User: The target is a HIT domain-containing protein from Ogataea.

Target sequence: MSFRYVFAKYLKDPQSCPGLLFEDENVLIIEDMYPKSLVHYLIIPKENTSKTPQEAFKDEQFIAKIQKYVDKASEMVLSKWSASYETPISKQNIIVCCHSVPSLANLHIHVMTDDLCSNRLKNKKHYNSFATPFAIKWTEFPLAADDPRHSPEHCNLLLKGDLIHNGINYRSSFRRLRQELDRKRDTIVTNRKRRAAQDEESGRKKANTLTSPPH

Starting nanobody: QVQLVETGGGLVQAGGSLRLSCVASGGISSIFSMGWFRQAPGKERDFVAGIAGSTGVKYYQDSVKGRFTISRDNAKNTVYLQMNSLKPEDTAVYYCKATLLTGKYHSRRIDVWGRGTLVTVSS

All structures and outcomes here are computed predictions, not measurements.

The first candidate makes the replacement Y59N in the binder's CDR2. What happens?

Model: Y59 lies against target D146 and P148 and hydrogen-bonds to the D146 backbone. The candidate ranks about level with the starting design, which remains the parent. Asparagine only grazes target A145 and D146, so the tyrosine's contacts seem dispensable here.

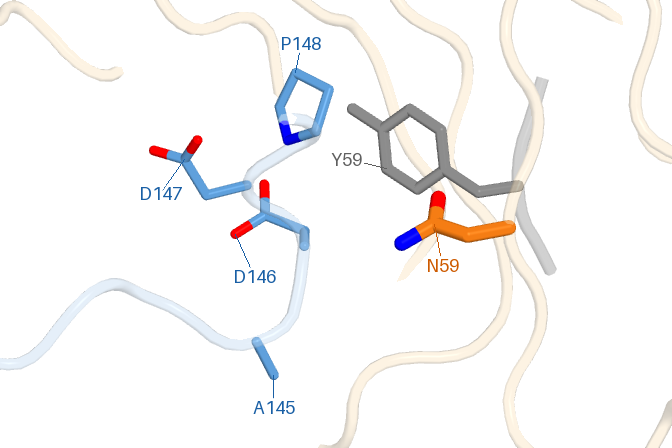
Y59N near target A145, D146, D147 and P148, with the old side chain gray, the new one orange and target residues blue. Each close-up shows one of several predicted models, with close polar atoms joined by dashes; the description keeps to bonds found in a majority of the models.

User: What about F32R, in CDR1?

Model: F32 nestles among target P133, P148, R149 and H154. With arginine, the design ranks far worse, and no reliable pose emerges. Losing the ring probably costs packing against the prolines, and a positive charge may suit the neighborhood of R149 poorly.

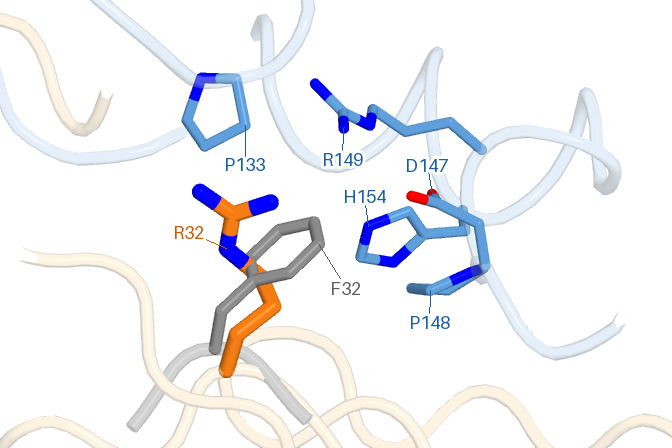
F32R beside target P133, P148, R149 and H154.

User: And S33E in CDR1 together with Y105I in CDR3?

Model: S33 touches target P148. Binder Y105 rests on target I95, D114, L116 and A131, with backbone-mediated hydrogen bonds to D114 and K137. This pair ranks far worse and cannot be placed with confidence. Glutamate may be repelled by target D146 and D147, or isoleucine may cover too little surface; the effects cannot be separated.

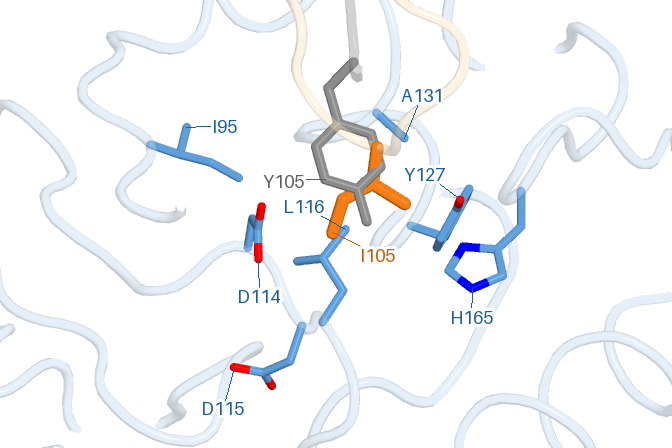
Y105I among target I95, D114, L116 and A131.

User: How does F32K fare?

Model: It again removes the ring that meets target P133, P148, R149 and H154. The result ranks far worse, with an uncertain pose. As with arginine, a flexible cation seems a poor substitute for a flat aromatic face.

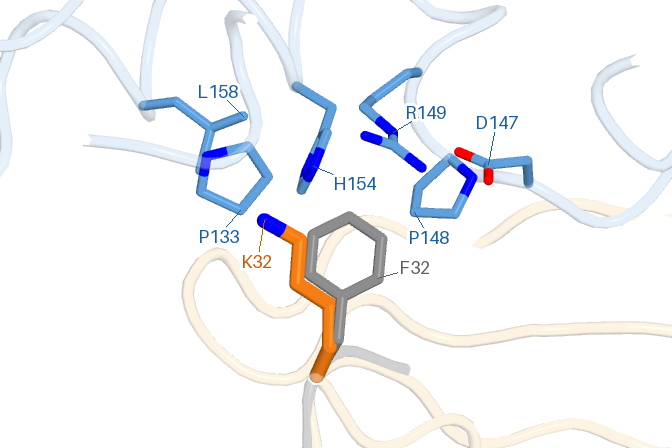
F32K laid onto the parent's pose, near target P133, P148, R149 and H154.

User: What does F32Y do?

Model: Starting from the same phenylalanine contacts, this candidate ranks better and becomes the parent. Y32 still lies against target P133, P148 and H154, and adds a hydrogen bond to H154. It likely benefits from keeping the ring while offering a hydroxyl to polar neighbors.

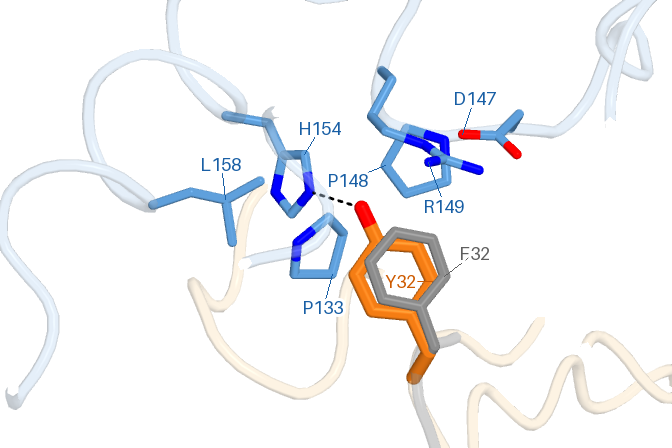
F32Y beside target P133, P148, R149 and H154.

User: Next, M34I in CDR1 with T102I in CDR3?

Model: Neither original residue touches the target consistently. The pair ranks better, and both replacements join the parent. Neither isoleucine makes lasting contact either, so the contacts do not explain the gain. An effect on loop shape is possible, from either or both.

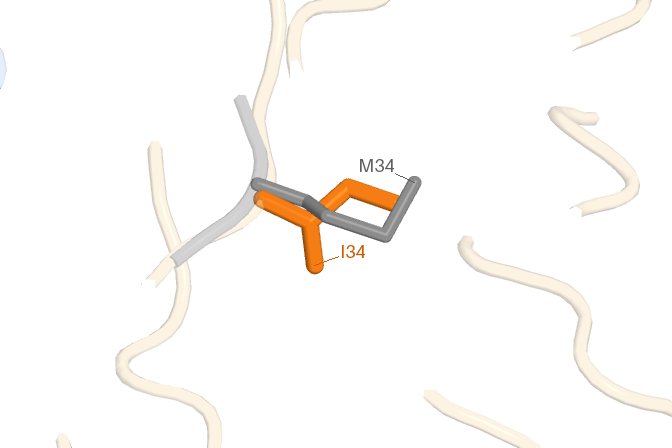
M34I, with no target residue close enough to be drawn.

User: What about S107P, in CDR3?

Model: S107 only brushes target K137. Proline ranks better and is carried forward, settling against target K137 and E140. Elsewhere, binder Y32 leaves target H154 to hydrogen-bond with D147 and R149, binder K104 gains a hydrogen bond to target Y127, and binder L101 leaves target P133. Proline's rigid ring may both add packing and steady the loop.

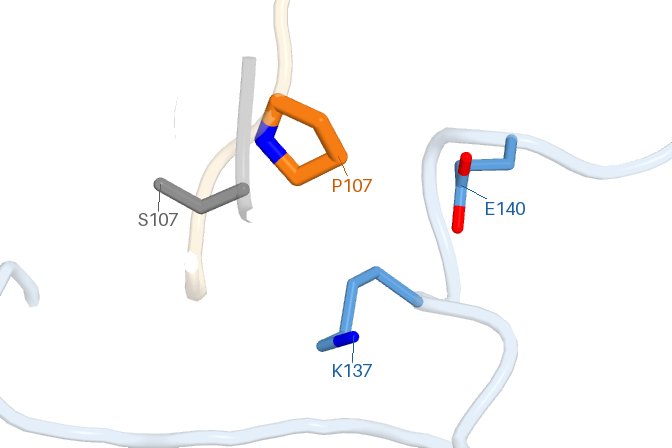
S107P next to target K137 and E140.

User: And Y32F on this parent?

Model: Y32 now touches target P133 and P148 and hydrogen-bonds to D147 and R149. The ranking is essentially unchanged, so tyrosine stays. Phenylalanine contacts the same residues without the hydrogen bonds, suggesting that in this parent the ring matters more than the hydroxyl.

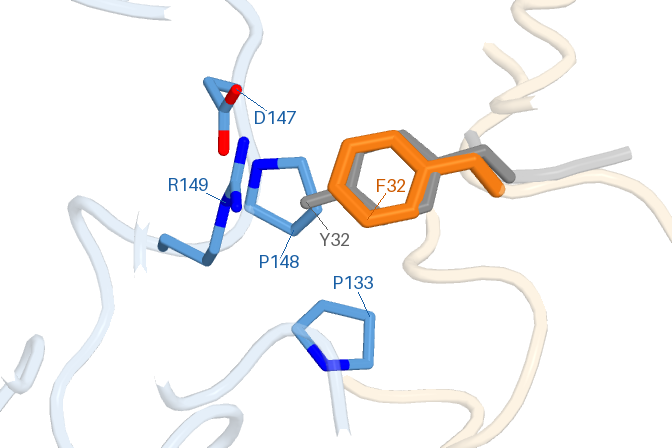
Y32F among target P133, D147, P148 and R149.

User: How about A52T, in CDR2?

Model: A52 sits against target P148 and H154. Threonine ranks far worse, although it touches the same residues. Binder Y32 loses its hydrogen bond to target D147 and binder T55 loses target L158, while binder K104 gains hydrogen bonds to target K137 and I164. The branched side chain may be too bulky for a tight spot, nudging the interface out of register.

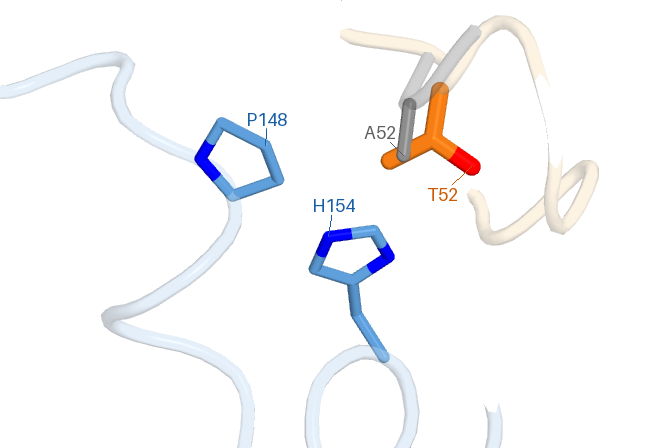
A52T beside target P148 and H154.

User: What if Y32F is combined with K104I in CDR3?

Model: Y32 meets target P133, P148, D147 and R149, while binder K104 hydrogen-bonds to target Y127 and touches A131. This candidate ranks on a par with the parent, which is kept. F32 retains the ring contacts, and I104 stays on target A131 while its backbone hydrogen-bonds to K137. The lysine's charge appears unnecessary here.

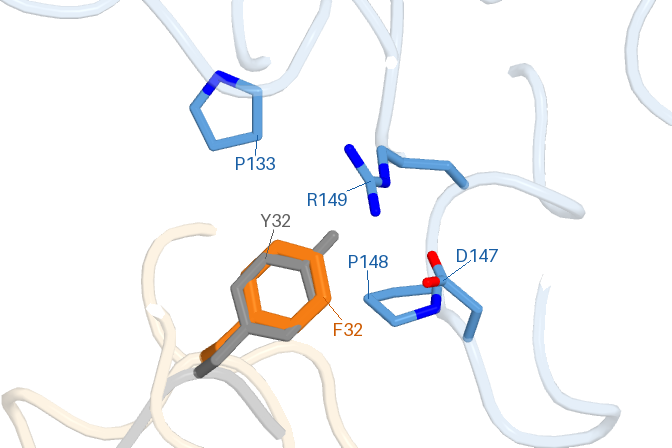
Y32F with target P133, D147, P148 and R149.

User: And R109K, also in CDR3?

Model: R109 forms salt bridges with target D146 and D147. Lysine ranks about the same and is not adopted. It makes only glancing contact with target A144 and D147, so those bridges may add little, perhaps because water competes for the charges.

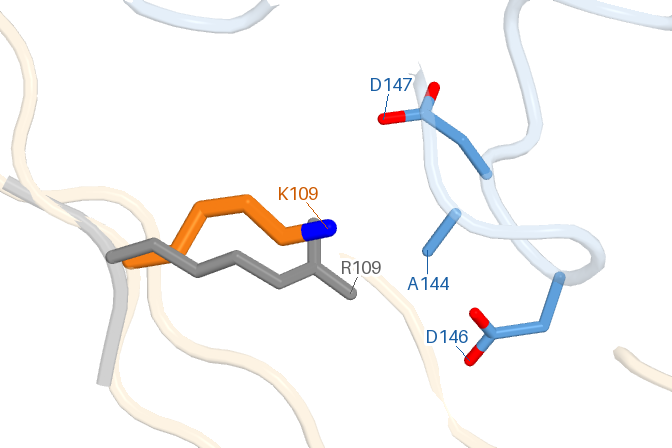
R109K near target A144, D146 and D147.

User: What comes of Y32K with Y59S?

Model: Y32 contacts target P133, P148, D147 and R149; binder Y59 lies along target D146 to P148, hydrogen-bonding to the D146 backbone. Together the replacements rank far worse, leaving no dependable pose. Lysine is the likelier cause, given F32K and Y59N, though serine may contribute.

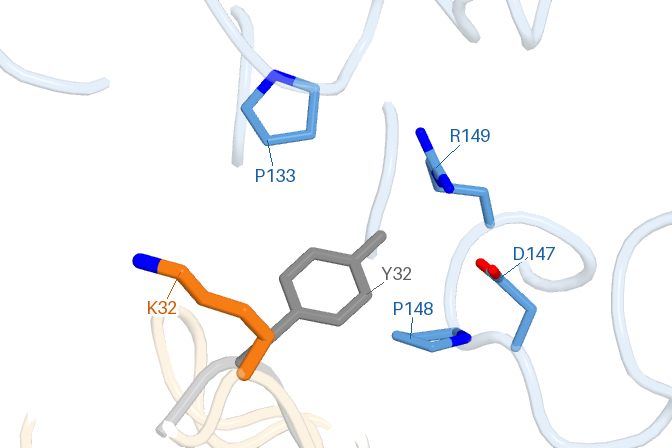
Y32K beside target P133, D147, P148 and R149.

User: How about A52R, along with L101G in CDR3?

Model: A52 is tucked against target P148 and H154, whereas binder L101 only skims target E140. The candidate ranks far worse, and its placement is unresolved. Arginine probably overfills the spot where threonine already fares badly, but glycine could also loosen CDR3.

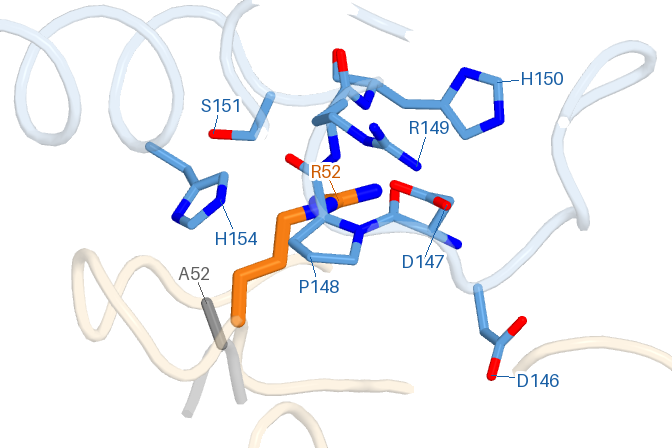
A52R laid onto the parent's pose, near target P148, R149, S151 and H154.

User: What does P107R do?

Model: P107 leans on target K137 and E140. Arginine ranks worse, only grazing target Q92 and K137. The shifts that came with proline reverse: binder Y32 trades its hydrogen bonds to target D147 and R149 for H154, binder L101 returns to target P133, and binder K104 loses target Y127. This supports the idea that proline shapes how the loop sits.

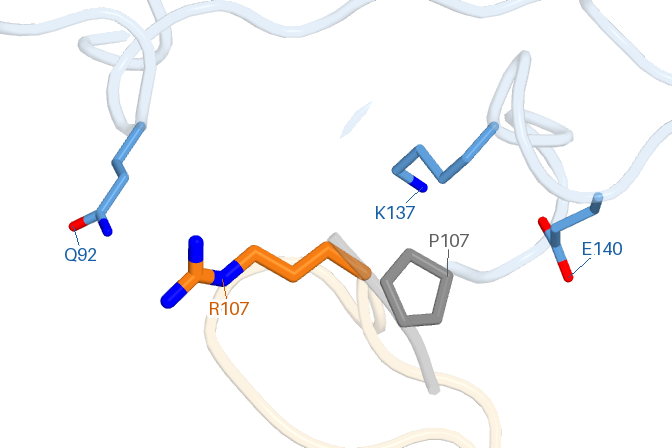
P107R near target Q92, K137 and E140.

User: And S33Y with P107T?

Model: S33 touches target P148, and binder P107 meets target K137 and E140. This combination ranks far worse. Y33 spreads over target D146 to P148 and hydrogen-bonds to D146, while binder T107 hardly reaches target K137. Binder L101 and Y105 regain earlier interactions, but Y32 loses its hydrogen bond to target D147, and binder T55 and K97 lose packing on target L158 and D146 respectively. Crowding at position 33, loss of the proline, or both may outweigh the new contacts.

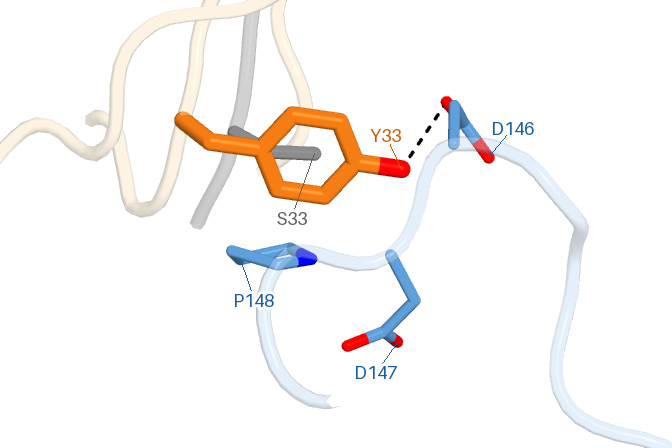
S33Y beside target D146, D147 and P148.

User: Which design is best overall?

Model: The one carrying F32Y, M34I, T102I and S107P. It ranks far better than the start and has a confidently predicted interface.

Its sequence: QVQLVETGGGLVQAGGSLRLSCVASGGISSIYSIGWFRQAPGKERDFVAGIAGSTGVKYYQDSVKGRFTISRDNAKNTVYLQMNSLKPEDTAVYYCKATLLIGKYHPRRIDVWGRGTLVTVSS

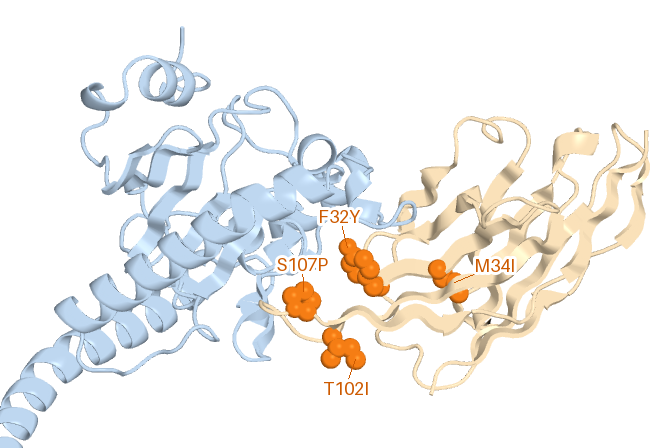
The whole final complex, with the target pale blue, the binder pale orange and side chains that differ from the start as orange spheres.

User: What does this target want from a binder?

Model: The predictions favor a close fit around target P148. That means an aromatic ring at binder position 32, either tyrosine or phenylalanine, and a small side chain such as alanine at 52. Serine is the safer choice at 33, although its replacements appear only in pairs. In CDR3, proline at 107 is favored against target K137 and E140, and the binder's I34 and I102 help as a pair without steady target contact.

In the modelled interface, binder F37, F47 and K97 also surround target D146, binder T55 and V57 meet the H154 helix, and binder Y105 covers target I95, D114 and A131, but none is varied alone. Binder positions 59, 104 and 109 tolerate asparagine, isoleucine and lysine respectively, despite losing polar contacts. The predictions argue against a positive side chain at 32, extra bulk at 52, and giving up the proline at 107.